Researcher: The target is an MmcQ/YjbR family DNA-binding protein from Actinomycetota: MNEELLAELRRLPDVEVERSQWTGEPAIWIDGREIVHAHGDWVEIRLTGKLINRLDDERALRRARASDWVMVDKAEHAFVLELTRQALEANRRTD

The starting binder is a nanobody: QVQLQESGGGLVQAGSSLRLACAATGSIPLIDLMGWYRQAPGKQRGMVAIITSDGETKYADSVKGRFTISRDNAKNTVYLQMNSLKPEDTATYYCHAEVNIDPDNPFAYNDYWGQGTQVTVSS

Here is the predicted structure of the unmutated complex.
């Protein structure tokens, strides 16, 4: 993901920017869970199966082998931010 | 270790149809995403259409309603049906695949590209 998008994501509450456990590039984490990373032209965002099933937006594509994740074109900054806010709520620990 | 072989390009008149095919061969663990990109002289390569292994698709606005991407997972082949071709569709068309290389890491993949097939649409 570009530096501008990363800077916007870093300002979200309670996020940490650490290396992705899968790609080794910078990623967004909440409570020890990786929720956003980029590869190629895509930003991938960890939601839930329920959220994705209710998401009726062609800008989000589901990966078959990572069914809790969606791919979004990296140029869709506002949409990435919106989905990341949902990802934070869905992945925040309550223990 | 994956090879993409494209076919179906050619020279046609405006309004005609063409069907491109791209077969993936070699050591093929899992092909997640397949698609078509195109590049005209003096332009950057751009996405035309992509399809996931679950059949979800995305198209460039310039081809929506005219082009249809499909795939046959059993044959590891992706197709691009191009209808109502226009001179501005003239380009080299490249097949692309994202291949997962680690079954325990859904985000470990390599990108593979075909050699390109020429599509020329005359007025």
């Amino acid at each position: 993901m570009n530096e501008e998008l990363l800077a916007e994501l870093r300002r979200l509450p309670d996020v940490e920017v650490e290396r992705s456990q899968w790609t080794g590039e910078p990623a967004i984490w909440i409570d020890g869970r990786e929720i956003v990373h980029a590869h190629g032209d895509w930003v991938e965002i960890r939601l839930t199966g329920k959220l994705i099933n209710r998401l009726d937006d062609e800008r989000a594509l589901r990966r078959a082998r990572a069914s809790d994740w969606v791919m979004v074109d990296k140029a869709e900054h506002a949409f990435v931010l919106e989905l990341t806010r949902q990802a934070l709520e869905a992945n925040r620990r309550t223990d | 270790q994956v090879q993409l072989q494209e076919s179906g390009g050619g020279l046609v008149q405006a309004g005609s149809s063409l069907r491109l095919a791209c077969a993936a061969t070699g050591s093929i663990p899992l092909i997640d995403l397949m698609g078509w990109y195109r590049q005209a002289p003096g332009k950057q390569r751009g996405m035309v259409a992509i399809i996931t292994s679950d059949g979800e698709t995305k198209y460039a606005d310039s081809v929506k309603g005219r082009f249809t991407i499909s795939r046959d997972n059993a044959k590891n082949t992706v197709y691009l049906q191009m209808n109502s071709l226009k001179p501005e569709d003239t380009a080299t068309y490249y097949c692309h695949a994202e291949v997962n290389i680690d079954p325990d890491n859904p985000f470990a993949y390599n990108d593979y590209w075909g050699q390109g097939t020429q599509v020329t649409v005359s007025s």

Where do they meet?

Modeller: The site spans target strands bearing His37, His39, Trp42, Glu44, Trp69 and Met71, and target loops bearing Trp22 and the arginine-rich stretch from Ala60 to Ala66. Numbering is sequential along each chain, not by an antibody scheme. Every structure and binding outcome here is computed rather than measured.

Researcher: Binder Leu30, in CDR1, rests against target Arg65. What does L30F do to predicted affinity?

Modeller: It rises sharply, and this design becomes the running best. Phe30 covers target Ala64 as well as Arg65, probably because a broad ring fits this loop better. Elsewhere, binder Leu33 gains contact with target Trp42 and Met71, and binder Thr52 with target Leu61.

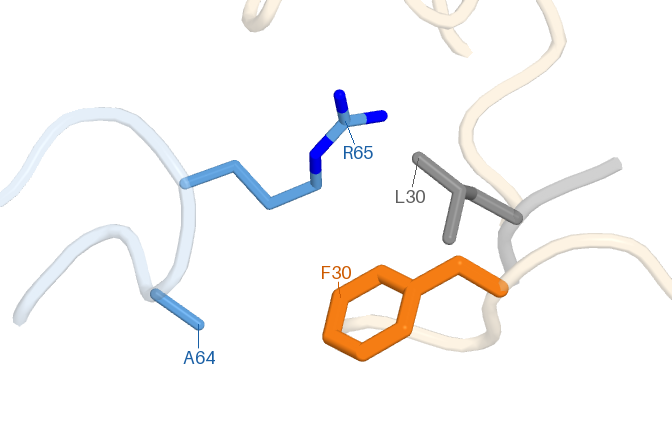
L30F beside target Ala64 and Arg65, with the old side chain gray, the new one orange and target residues blue. Here and below, any dashes link polar atoms that lie close in one sampled model; a bond that most other predictions lack is treated as absent in the text.

Researcher: Binder Glu56, in CDR2, hydrogen-bonds to the backbone of target Arg62, and Asn105, in CDR3, lies against target Trp22. Is E56D+N105Q worse than the running best?

Modeller: Yes, it is predicted to be worse. Asp56 loses the backbone bond, perhaps because it is too short, while Gln105 hydrogen-bonds to target Trp22. Other contacts shift too, and neither change can be blamed alone.

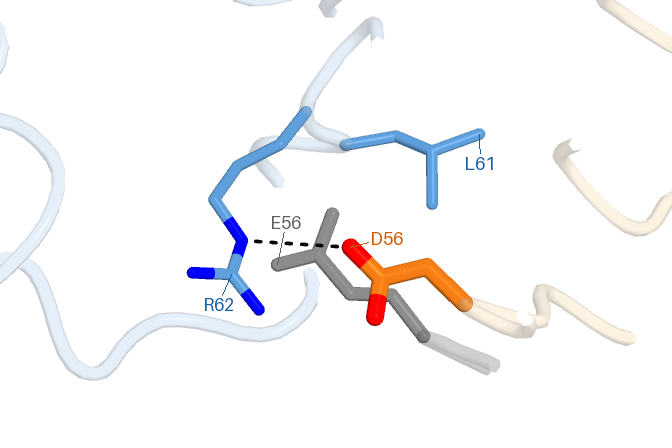
E56D beside target Leu61 and Arg62.

Researcher: Binder Glu98, in CDR3, hydrogen-bonds to target Trp42 and forms a salt bridge with target Arg63. Should E98M bind worse than the running best?

Modeller: Yes, weaker binding is expected. Met98 only grazes target His39, Trp42 and Met71, although the backbone of binder Pro106 gains a bond to target Arg63. In this design, methionine seems to pack too loosely to repay the lost polar contacts.

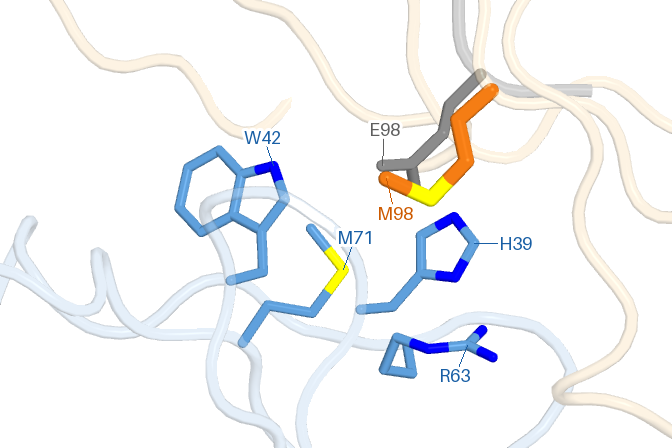
E98M among target His39, Trp42, Arg63 and Met71.

Researcher: Binder Leu33, in CDR1, touches target Trp42 and Met71, and Ile50, in CDR2, meets the same tryptophan. How does predicted affinity respond to L33W+I50T?

Modeller: It falls steeply, and no reliable binding arrangement emerges. Tryptophan may crowd this patch while threonine removes nonpolar surface from it, but their effects cannot be separated.

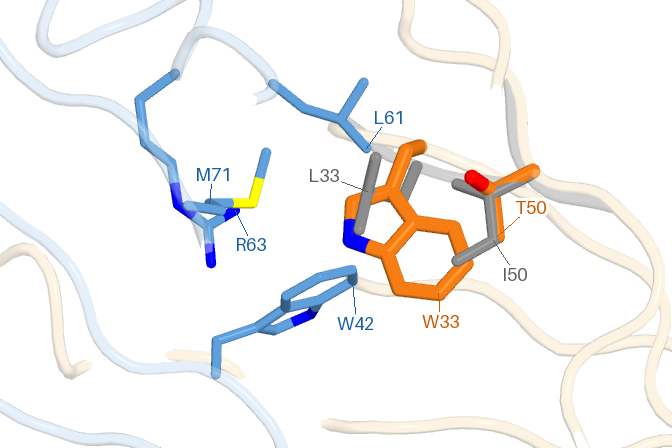
L33W+I50T laid onto the earlier design's pose, with target Trp42, Leu61, Arg63 and Met71.

Researcher: L33I+F107T alters that leucine along with CDR3's Phe107, which nestles among target Trp22, His37, Glu44, Ala66 and Trp69. Is this design worse?

Modeller: Yes, it is predicted to be far worse, and its placement is uncertain. Threonine probably cannot fill the largely aromatic pocket as a phenyl ring does, though isoleucine's different branching may also matter.

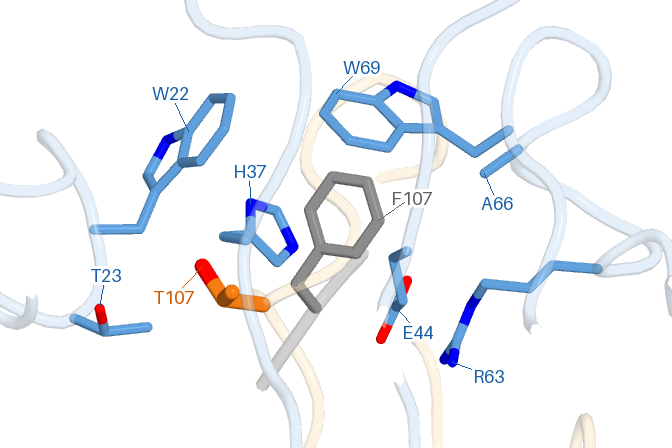
F107T among target Trp22, Thr23, His37, Glu44, Arg63, Ala66 and Trp69.

Researcher: Binder Glu98 bonds to target Trp42 and Arg63, and the backbone of CDR3's Pro103 bonds to target Arg65. Should we expect weaker binding from E98K+P103D?

Modeller: Yes, predicted binding is much weaker. Lys98 forms a salt bridge with target Glu44 and touches Met71, and Asp103 pairs with target Arg65. However, the lysine puts positive charge close to target Arg63, and binder Leu33, Asn105 and Phe107 each lose packing. Repulsion and a disturbed fit may outweigh the new bridges.

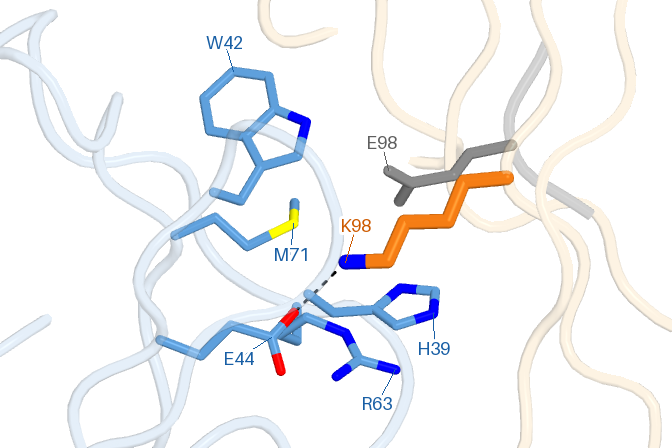
E98K among target His39, Trp42, Glu44, Arg63 and Met71.

Researcher: Binder Asp32, in CDR1, has a salt bridge to target Arg63, and binder Phe107 occupies the aromatic pocket. What happens to predicted affinity with D32Y+F107Y?

Modeller: It drops greatly, leaving no trustworthy structure to read contacts from. A bulky ring at binder position 32 may fit poorly, or the pocket may not accommodate an added hydroxyl at 107.

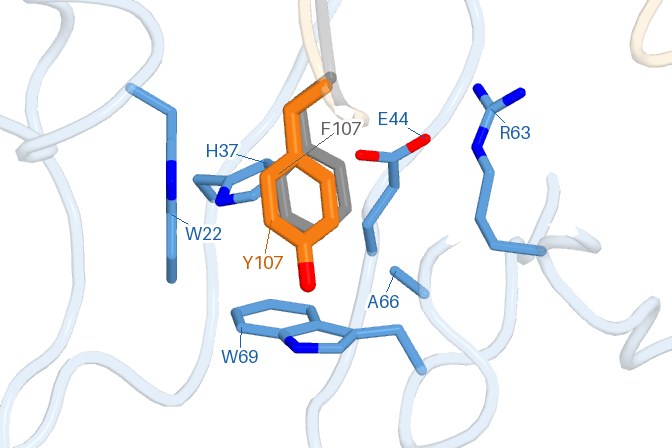
F107Y laid onto the earlier design's pose, with target Trp22, His37, Glu44, Arg63, Ala66 and Trp69.

Researcher: L33M+F107Q replaces the leucine lying on target Trp42 and Met71, and again the ring in the pocket. Is it a poorer binder than the running best?

Modeller: Yes, far poorer by prediction, with no dependable docking position. Polar glutamine is probably a weak substitute for a ring among tryptophans. These Phe107 replacements all fare badly, though each comes with a second change.

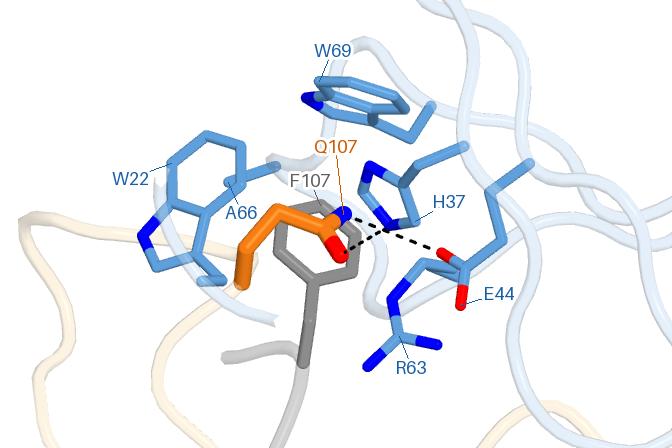
F107Q among target Trp22, His37, Glu44, Arg63, Ala66 and Trp69.

Researcher: Binder Asp32 pairs with target Arg63, while CDR2's Thr57 only brushes target Glu58 and Leu61. In deciding what to keep, should we expect D32F+T57S to bind worse?

Modeller: Yes, it is modelled as worse. Phe32 leans on target Arg65, the salt bridge is gone, and Ser57 hardly reaches target Leu61. Binder Leu33 and Glu98 lose their contacts with target Trp42, and binder Thr52 loses target Leu61, so the ring may be unsettling its neighbours.

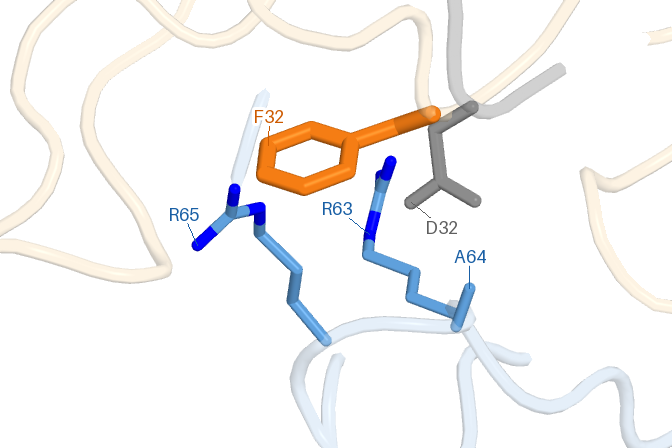
D32F beside target Arg63, Ala64 and Arg65.

Researcher: In CDR3, Asn100 hydrogen-bonds to target Arg65. Binder Tyr109 lies against target His39 and Arg63, bonding to that histidine's backbone, that arginine and target Glu44. How does N100Q+Y109N affect predicted affinity?

Modeller: It falls. Gln100 scarcely meets target Arg65, Asn109 only skims target His39 and Arg63, and binder Phe30 loses target Ala64. Losing either the ring's packing or the hydrogen bonds could account for it.

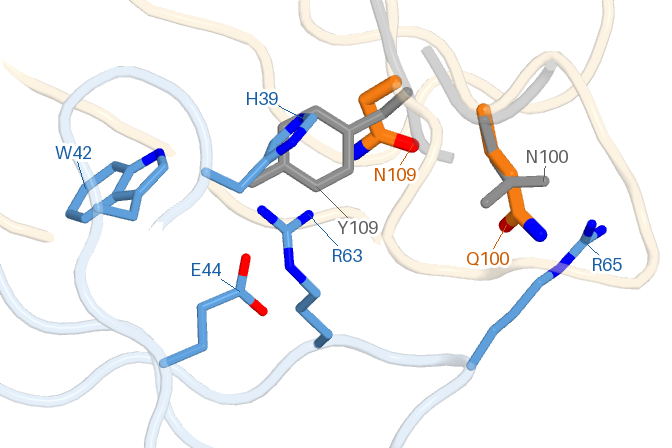
N100Q+Y109N with target His39, Trp42, Glu44, Arg63 and Arg65.

Researcher: Binder Tyr59, in CDR2, makes only glancing contact with target Glu58. Is Y59N worse than the running best?

Modeller: Yes, computed binding is worse. Asn59 has no consistent contact with the target, and binder Phe30 slips off target Ala64. The contacts at position 59 do not really explain the result.

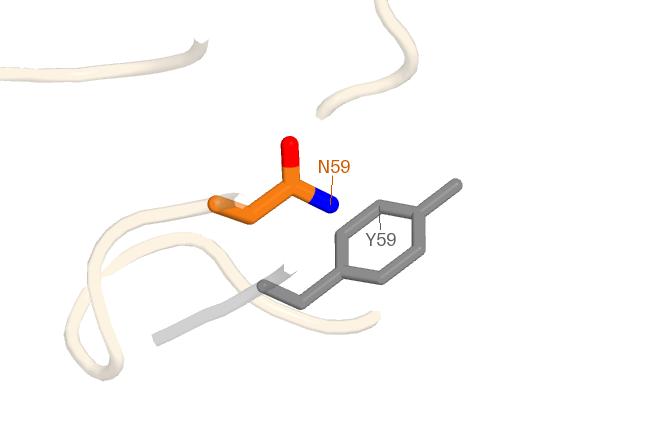
Y59N, with no target residue near enough to be drawn.

Researcher: D32L+P103E replaces the aspartate paired with target Arg63 and the proline whose backbone bonds to target Arg65. Should it bind worse?

Modeller: Yes, it is expected to bind far worse, and it cannot be placed reliably. Position 32 may dislike bulky nonpolar groups, or removing proline may loosen CDR3. Both designs with an acid at 103 do badly, but neither isolates that change.

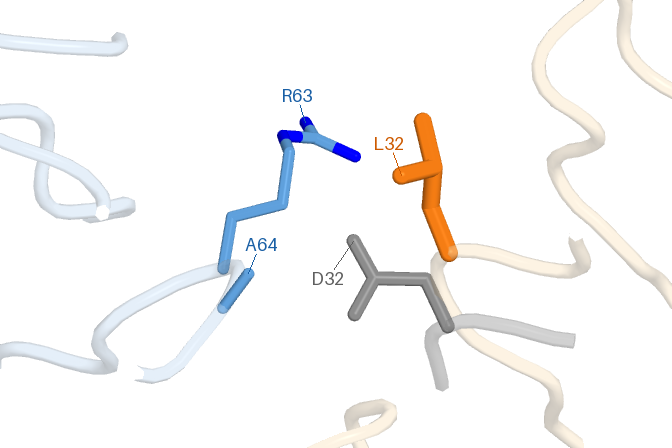
D32L beside target Arg63 and Ala64.

Researcher: In CDR2, Asp54 barely reaches target Ala64, and Glu56 bonds to the backbone of target Arg62. Describe the effect of D54L+E56Q on predicted affinity.

Modeller: It rises, and both changes join L30F in the running best. Leu54 settles against target Arg62 and Ala64. Gln56 bonds to the backbones of target Ala60 and Arg62 and rests on Leu61. Leucine plausibly suits the loop's nonpolar surfaces, while an amide can both donate and accept backbone hydrogen bonds. Either or both may be responsible.

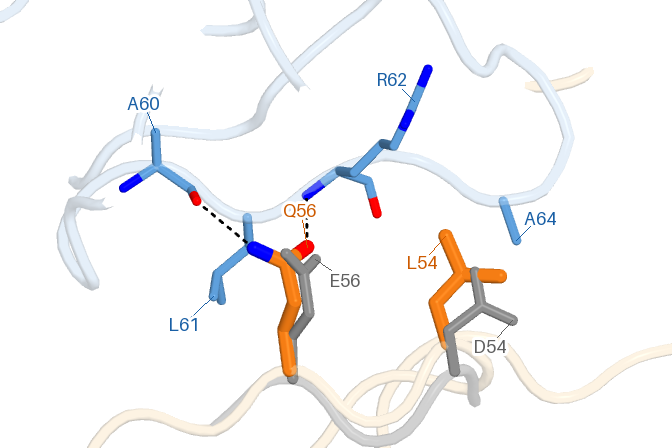
D54L+E56Q beside target Ala60, Leu61, Arg62 and Ala64.

Researcher: Binder Tyr59 still just brushes target Glu58. Binder Tyr109 now sits against target His39 and Arg63, hydrogen-bonding to the latter. Is Y59W+Y109F worse than the new running best?

Modeller: No, it is predicted to be about equivalent, and is not carried forward. Trp59 finds no lasting target contact, and binder Glu98 loses its bond to target Trp42. Phe109 keeps the tyrosine's packing, which may be enough.

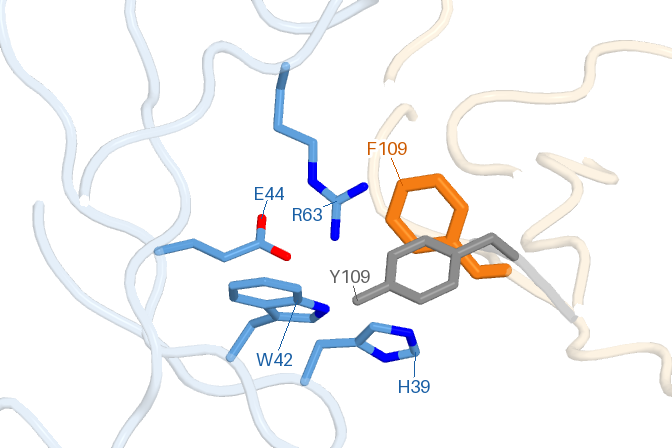
Y109F, from the paired design, among target His39, Trp42, Glu44 and Arg63.

Researcher: Y109F alone removes just the hydroxyl from that ring beside target His39 and Arg63. Should it bind worse?

Modeller: No, predicted binding is about the same, and the running best keeps tyrosine. Phe109 retains both packing partners without the hydrogen bond, while binder Glu98 switches its bond from target Trp42 to His39. The ring appears to matter more than its hydroxyl.

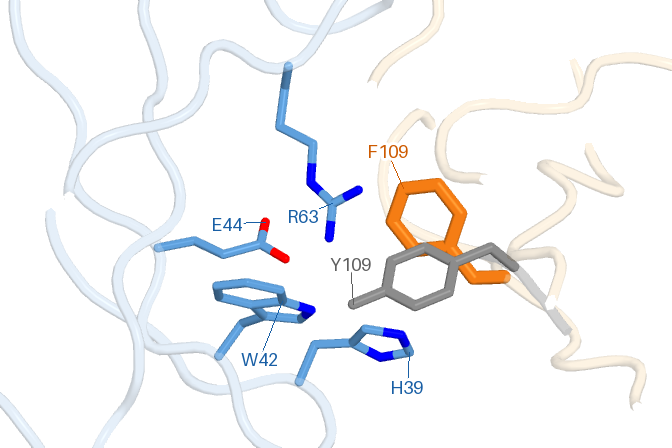
Y109F alone among target His39, Trp42, Glu44 and Arg63.

Researcher: Binder Asp32 and Glu98 both form salt bridges with target Arg63, and Glu98 also bonds to target Trp42. Where does D32N+E98M take predicted affinity?

Modeller: It rises, making this the running best. Asn32 only grazes target Arg63 and Met71, while Met98 packs against target His39 and Met71. Target Arg63 gains contact with binder Leu54 and a bond to binder Pro106's backbone, and binder Lys58 meets target Trp42. Binder Leu33 loses its packing on target Met71, as does binder Tyr109 on target Arg63.

E98M alone was predicted to hurt, so context matters. A small neutral residue at 32 may let methionine seat properly, but D54L+E56Q is now present too, and D32N never appears alone.

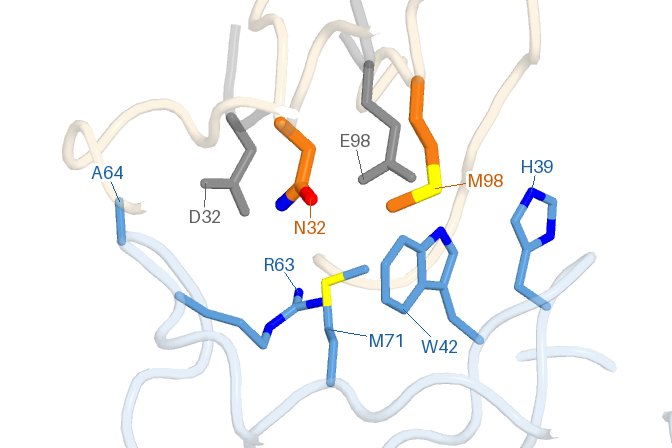
D32N+E98M among target His39, Trp42, Arg63, Ala64 and Met71.

Researcher: Which design is best overall?

Modeller: The one carrying L30F+D32N+D54L+E56Q+E98M. It is predicted to bind far better than the start, with a confidently modelled interface. Its sequence is: QVQLQESGGGLVQAGSSLRLACAATGSIPFINLMGWYRQAPGKQRGMVAIITSLGQTKYADSVKGRFTISRDNAKNTVYLQMNSLKPEDTATYYCHAMVNIDPDNPFAYNDYWGQGTQVTVSS

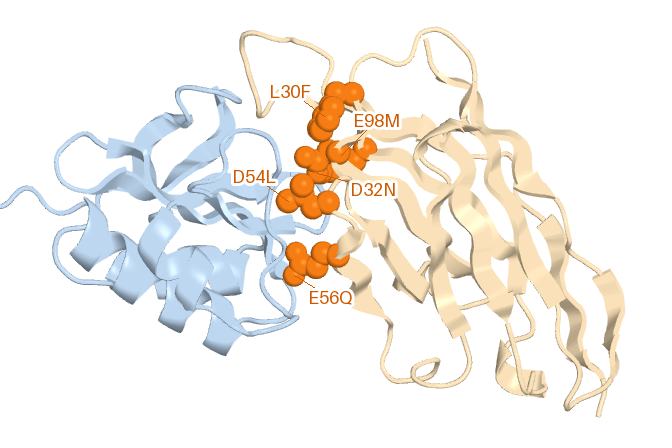
The whole final complex, with the target pale blue, the binder pale orange and side chains that differ from the start as orange spheres.

Researcher: What does this target want from a binder?

Modeller: The predictions favor covering the target loop from Ala60 to Arg65 with an aromatic ring at binder position 30, the clearest single gain, plus a nonpolar side chain at 54 paired with an amide at 56. They favor keeping binder Phe107 in the pocket by target Trp22, His37 and Trp69, and binder Leu33 and Ile50 on target Trp42, although that evidence comes from paired changes. Near target His39, they favor a ring at binder position 109, hydroxyl optional, and methionine at 98 when accompanied by asparagine at 32 and the CDR2 changes.

Predicted binding suffers in designs with bulky nonpolar or aromatic residues at binder position 32, aspartate at 56, asparagine at 59, lysine at 98 or an acid replacing Pro103. Despite the site's arginines, adding negative charge is no sure route: the best design sheds four acidic side chains, and the predictions favor its close packing and backbone hydrogen bonds.